A nanobody against a Mesorhizobium DUF6894 protein

The target was a DUF6894 domain-containing protein from Mesorhizobium, possibly just one domain of it. The site spanned a helix, the neighbouring strands and nearby loops, mixing hydrophobic side chains with many acidic ones.

Target sequence: MHRYFFDVYNTESQVLDDDGQLLESRERARQEALRILHDVAYEEMPDRELVKLTVKVRGETGAQMFEASLILTSGWSA

Starting nanobody: QVQLQESGGGLVQPGGSLRLSCAASGTGGIALKLGWYRQAPGKERELVASISLFGRAKYAESVEGRFTISRDNVKNTLYLQMNSLKPEDTAMYYCRDYTTDSWGQGTQVTVSS

In silico complex, binder last:
């Protein structure tokens, strides 16, 4: 069990994870980061302000070990 | 595990205001979506308002314009500012963390003349 921290960013702001989660492995932390990214995107996707969402995973030392992003681009065809 | 504790309920006259708080404790991780629900006697628990991680709020039609949901991600605290209270707002109010599917024990709001 190790503690992992999941910081979440959108284009305009960030939420830093001060609490963290105890998880079995780096693979579990990767899966959790992707789940967080999916869930945050679901709540934010209708918003035209959403350009990029990012989840960064930090370990107990504070070092970033994983990053995933979703980017939405859209436009009417000419 | 996340524990949620509501506070701020009470007795208030129609037209009055109350501010509910919900403090989170424990090691449940980031609260991606939080909400306030209420349950009046003999009725089903109903959604009052919800708020996303970055502050996008949604309201039940019955409270829109009168209630304001907010959150403080540093303090891990959820708020509900209730203005222009009506007798029909009388209920037990619960906070919910959607990520862990956790509920508080509730705080009573009573609006009576």

All structures and binding effects described here came from computer modelling, and none was measured. Numbering runs sequentially along each chain and follows no antibody scheme.

The nanobody began by using mainly CDR1, which lay against the target's helix and D17, and CDR2, which reached from the strands across to E44 and D47. Each variant was built on the working design, the best one up to that point, and compared with it. Swapped positions always belong to the nanobody.

The first swap was F to H at position 54 in CDR2, where the phenylalanine touched target V8, Y9, N10, Q14, V15, V40 and E44. Predicted affinity was far lower. No reliable bound arrangement emerged, suggesting that the smaller, more polar ring could not replace phenylalanine in these surroundings.

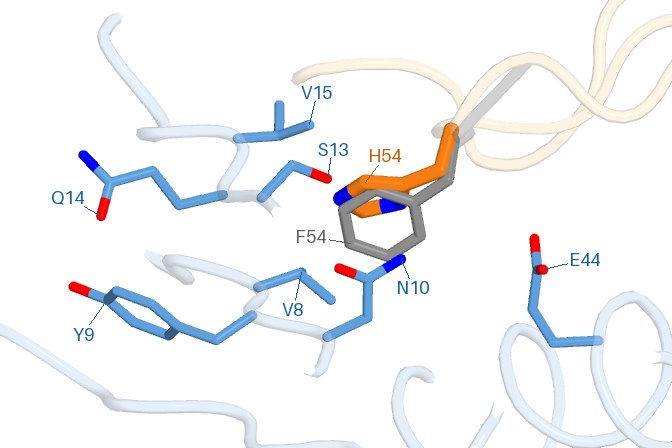
F to H at position 54, laid onto the earlier pose near target V8, N10 and E44, with the old side chain gray, the new one orange and target residues blue. Here and below, any dashes link polar atoms that lie close in one sampled model; the description keeps to bonds found in a majority of the models.

Three CDR2 swaps came together: L to I at position 53, F to Q at 54 and R to H at 56. The leucine had rested on target V8 and V15, the phenylalanine bridged strands and helix, and the arginine paired with D47. This variant was predicted to bind far worse. The model could not place it with confidence. Losing the ring was a plausible cause, but no swap was isolated.

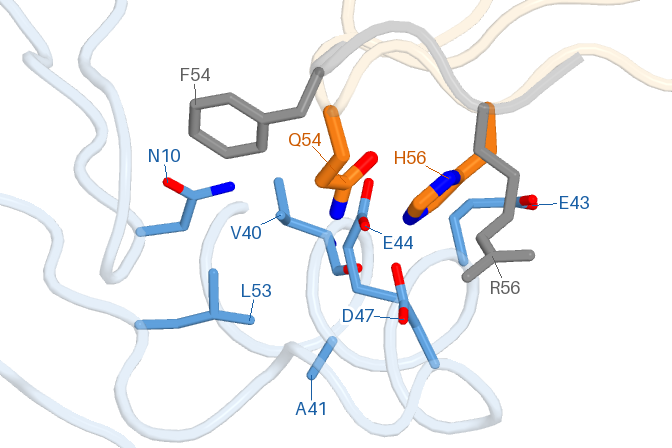
F to Q at position 54 and R to H at 56, laid onto the earlier pose near target N10, E44 and D47.

In CDR1, T to A at position 27 replaced a residue that only grazed target G20. Predicted affinity was about the same. Alanine grazed G20 too, so the threonine had probably contributed little.

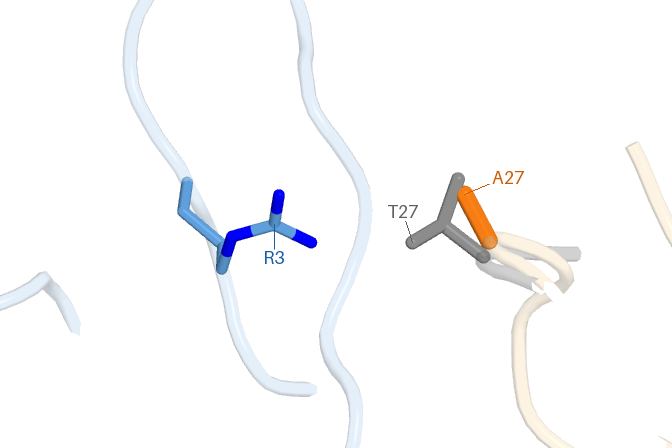
T to A at position 27, with target R3.

K to E at position 33 reversed the charge of a CDR1 lysine that formed a salt bridge with target E43. The variant was predicted to bind about equally well. Two negative charges now sat close together, which the outcome did not reflect. Water may have screened this pair, making both attraction and repulsion weak.

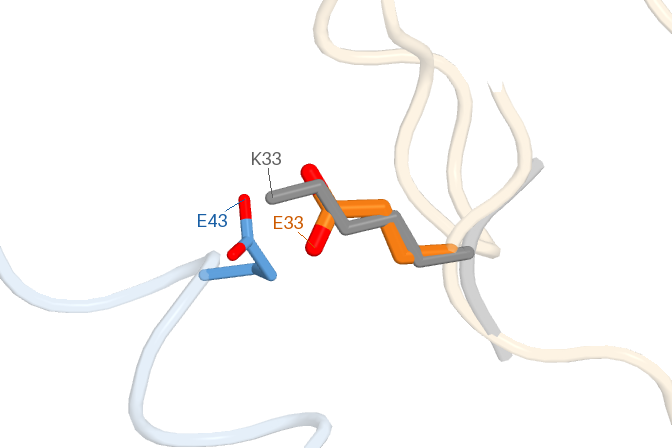
K to E at position 33, with target E43.

Another variant combined I to V at position 30, S to R at 52 and T to V at 99 in CDR3. The old residues had, respectively, leaned on target D17, hydrogen-bonded to E44 and brushed R35. Predicted affinity was lower. V30 made only faint contacts, V99 had no lasting ones, and R52 hydrogen-bonded to the backbone of E43. Nanobody F54 gained target S13 but lost V40, and L32 lost I36, suggesting a shift away from the helix's hydrophobic face.

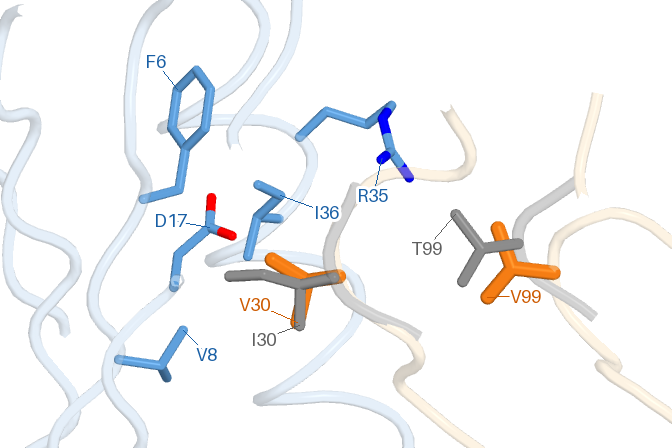
I to V at position 30 and T to V at 99, with target F6, D17, R35 and I36.

T to E at position 27 put an acid where threonine had skimmed target G20. Predicted affinity was essentially unchanged. The glutamate formed a salt bridge with target R3, but such pairs at the rim of an interface often yield little.

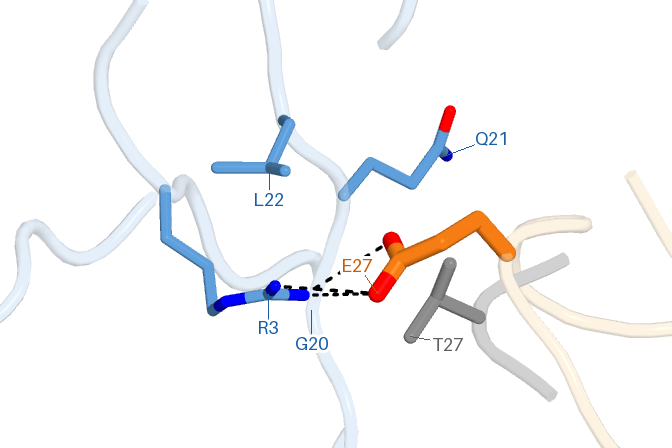
T to E at position 27, with target R3, G20 and Q21.

S to R at position 52 was then joined by R to M at 56 and T to W at 99. These replaced the hydrogen bond to target E44, the salt bridge to D47 and the faint contact with R35. The combination was predicted to bind worse. R52 paired with E44 and D47, W99 lay against D39, Y42 and E43, and M56 hardly reached D47. However, nanobody I30, L32 and F54 lost target D17, I36 and V40, respectively. The added contacts apparently did not repay that lost packing.

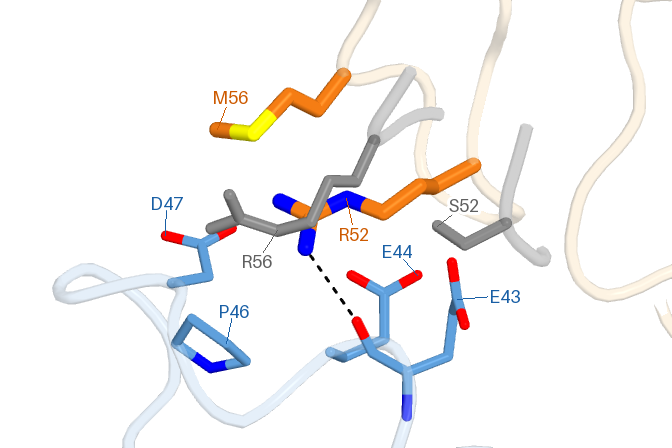
S to R at position 52 and R to M at 56, with target E43, E44, P46 and D47.

G to P at position 29 changed a CDR1 glycine that lightly touched target G20 and Q21. Predicted affinity was higher. Proline settled against Q21, and its restricted backbone may have held the loop in a shape suited to binding. The swap entered the working design.

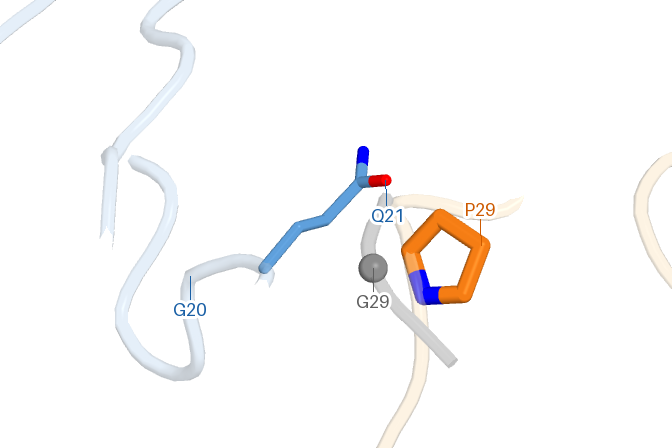
G to P at position 29, with target G20 and Q21.

I to F at position 30 enlarged the side chain resting on target D17. This variant was predicted to bind worse. The ring reached V8 and V15 as well as D17, but nanobody F54 lost a backbone hydrogen bond to target E44, and R56 lost contact with P46. With these neighbours, the extra bulk may have displaced CDR2.

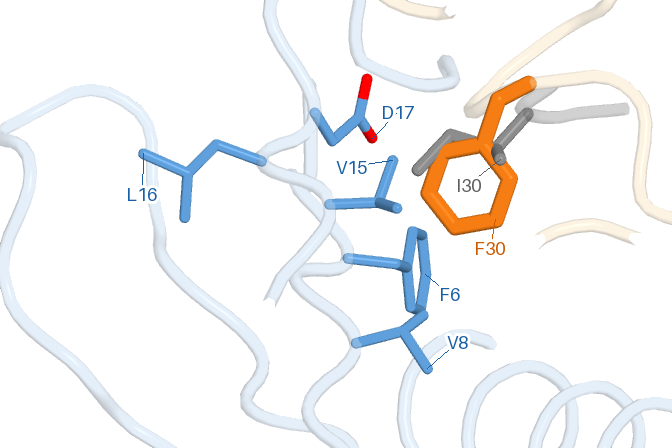
I to F at position 30, with target F6, V8, V15 and D17.

P to A at position 29 removed the ring lying against target Q21. Predicted affinity fell. Alanine only brushed Q21, E32 and R35. Nanobody I30 gained target F6 and framework N76 bonded to D19, while R56 lost P46. The result was consistent with a benefit from proline's rigidity.

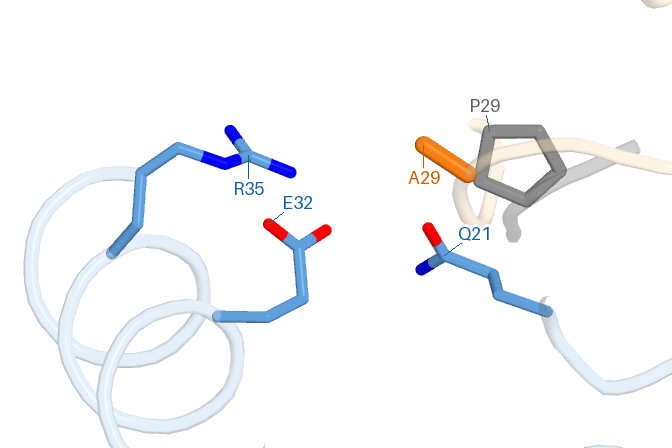
P to A at position 29, with target Q21, E32 and R35.

F to I at position 54 put a branched aliphatic group in place of the ring between the target's strands and helix. The variant was predicted to bind far worse. It had no dependable placement, suggesting that hydrophobicity alone was insufficient and that a flat shape mattered.

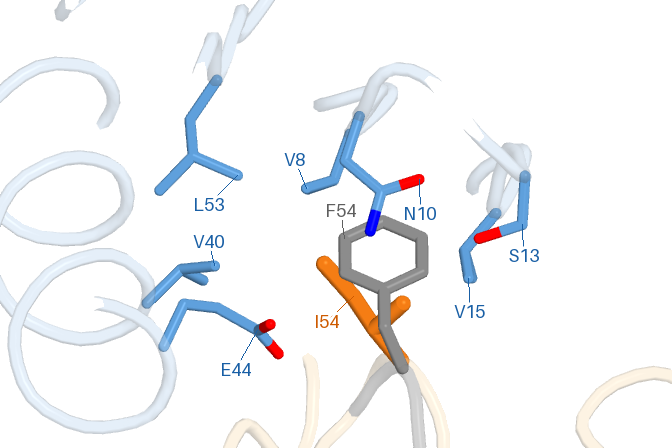
F to I at position 54, with target V8, N10, V15, V40 and E44.

L to V at position 32 shortened a CDR1 side chain that sat on target I36, D39 and V40. Predicted affinity rose. Valine kept D39 and V40, while nanobody I30 took over I36, reached F6 and made a backbone hydrogen bond to R35. Although R56 lost target P46, the smaller residue seemed to let CDR1 sit closer to the helix. V32 joined P29 in the working design.

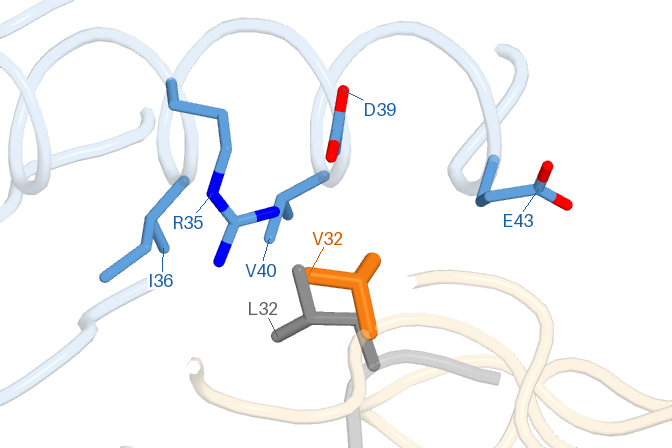
L to V at position 32, with target I36, D39 and V40.

P to Y at position 29 replaced a proline that by now only skimmed target Q21, E32 and R35. The variant was predicted to bind worse. Tyrosine packed against Q21, but nanobody I30 lost target F6. Loop shape probably counted for more here than contact with Q21.

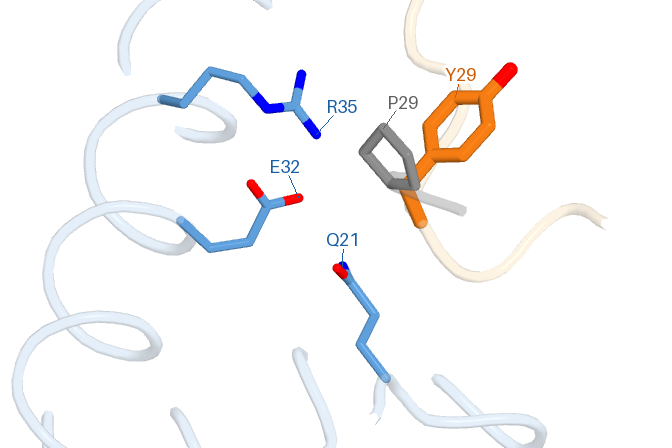
P to Y at position 29, with target Q21, E32 and R35.

F to Y at position 54 added a hydroxyl to the ring nestled among target V8, N10, V15, V40 and E44. Predicted affinity was far lower. Tyrosine kept most of the packing and hydrogen-bonded to the backbone of V8, Y9 and N10, so the contacts did not explain the drop. The longer side chain may have fitted too tightly.

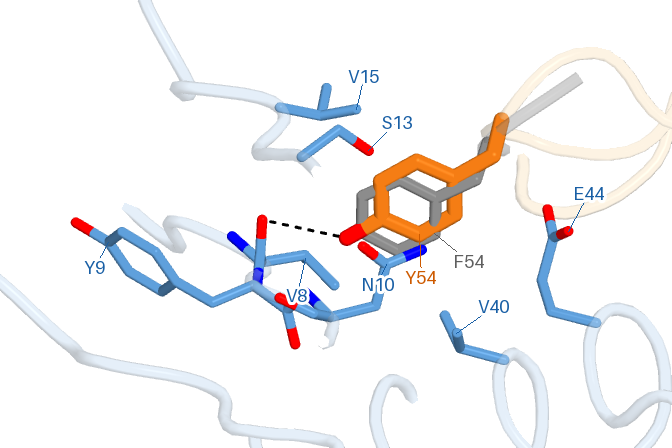
F to Y at position 54, with target V8, Y9, N10 and E44.

L to V at position 53 trimmed the CDR2 residue covering target V8 and V15. This was predicted to bind worse. Valine held only V15, and nanobody I30 lost its contacts with target R35 and I36. Leucine's reach probably helped seat both loops.

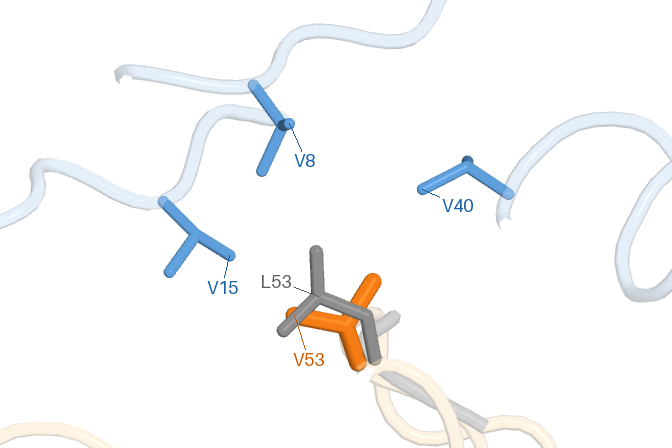
L to V at position 53, with target V8, V15 and V40.

G to N at position 55 added a side chain where CDR2 had just brushed target E44. Predicted affinity stayed about level. Asparagine found no lasting partner and probably faced the solvent.

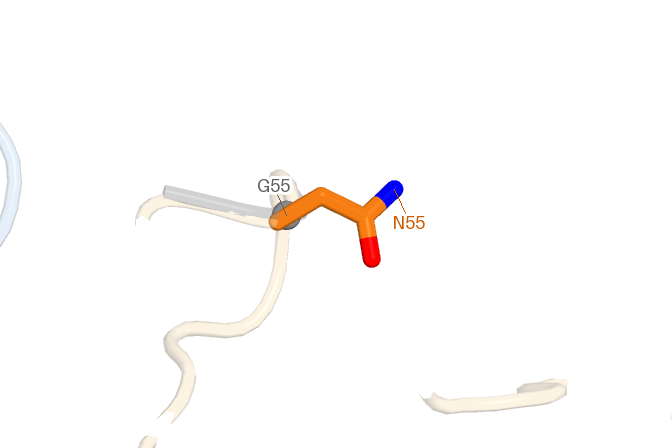
G to N at position 55, with no target residue close enough to draw.

The next variant combined I to F at position 30, F to H at 54 and T to S at 100. I30 had touched target F6, R35 and I36, F54 lay between V8 and E44, and T100 in CDR3 had no stable contact. It was predicted to bind better, and all three swaps entered the working design.

F30 packed against target F6, V8, D17 and I36, with backbone hydrogen bonds to E32 and R35. H54 hydrogen-bonded to both the V8 backbone and E44, while nanobody S52 and L53 added contacts with E44. S100 stayed clear of the target. F30 and H54 had each lowered predicted affinity alone, before V32 was present. A larger ring at 30 may have complemented a smaller one at 54, or V32 may have made room, but no variant separated these possibilities.

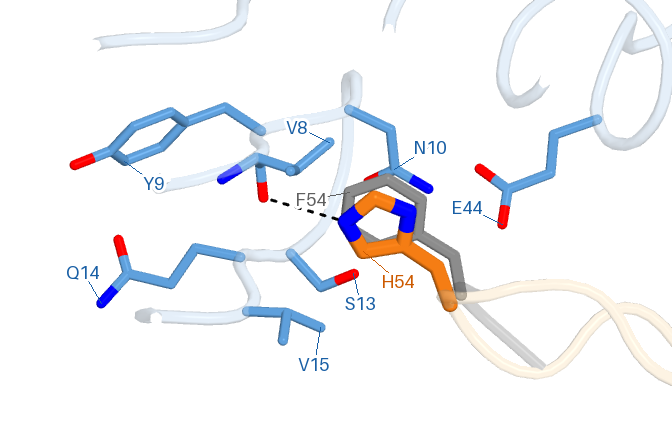
F to H at position 54, with target V8, N10, S13, Q14 and E44.

S to R at position 52, this time alone, replaced a serine that packed against and hydrogen-bonded to target E44. Predicted affinity was far lower. No convincing complex was modelled. As in both earlier variants with R52, arginine's bulk may have outweighed its attraction to the nearby acids.

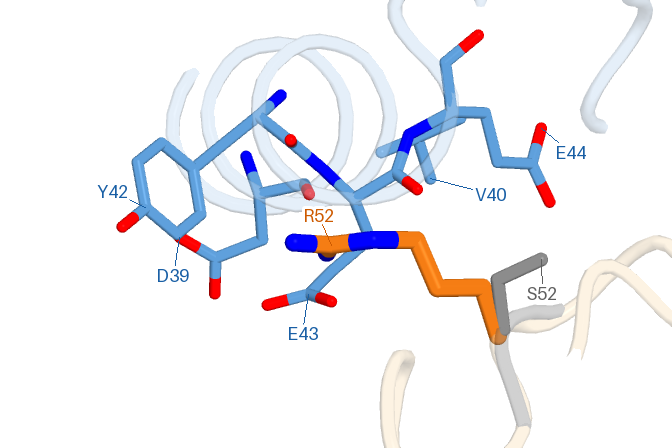
S to R at position 52, laid onto the earlier pose near target D39, E43 and E44.

F to E at position 30 was combined with K to R at 33 and H to I at 54. The old residues had covered target F6, V8 and I36, paired with E43, and linked V8 to E44, respectively. The variant was predicted to bind far worse. Its position on the target was uncertain. An acid near target D17 and the loss of both rings were plausible causes, though their shares were unknown.

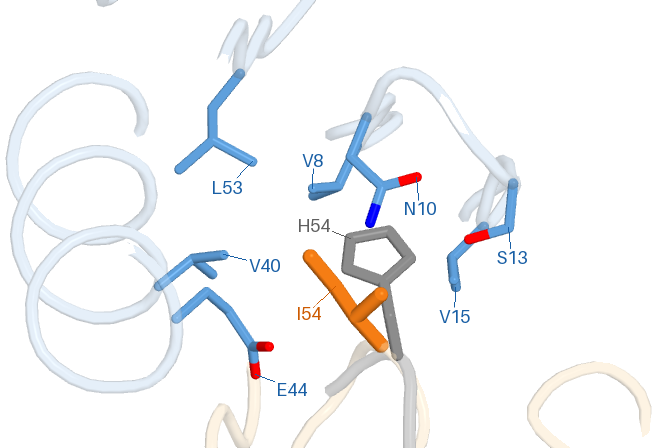
H to I at position 54, with target V8, N10, V15 and E44.

The best design overall carried P29, F30, V32, H54 and S100. It was predicted to bind far better than the starting nanobody, with a confidently modelled interface.

Final nanobody: QVQLQESGGGLVQPGGSLRLSCAASGTGPFAVKLGWYRQAPGKERELVASISLHGRAKYAESVEGRFTISRDNVKNTLYLQMNSLKPEDTAMYYCRDYTSDSWGQGTQVTVSS

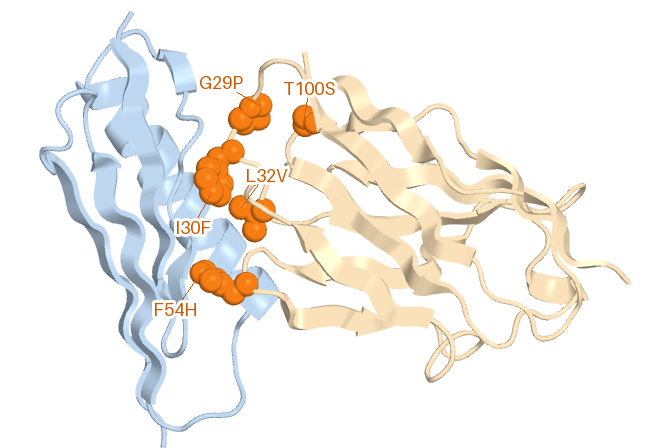
The final complex, with the target pale blue, the nanobody pale orange and side chains that differ from the start as orange spheres.

The predictions favored a close fit of CDR1 and CDR2 across the target's strands and helix. In CDR1, that meant proline at 29, a hydrophobic residue at 30 against target F6 and I36, and a compact valine at 32 against D39 and V40. In CDR2, it meant a small hydrogen-bonding serine at 52 beside target E44, leucine at 53 over V8 and V15, and a flat ring at 54. Phenylalanine at 30 and histidine at 54 were favored only together, alongside V32 and S100.

The predictions argued against arginine at 52, valine at 53, and isoleucine or tyrosine at 54. Positions 27, 33 and 55 tolerated the swaps made there singly. Despite the site's many acids, preserving the packing of both loops appeared to matter more than adding salt bridges.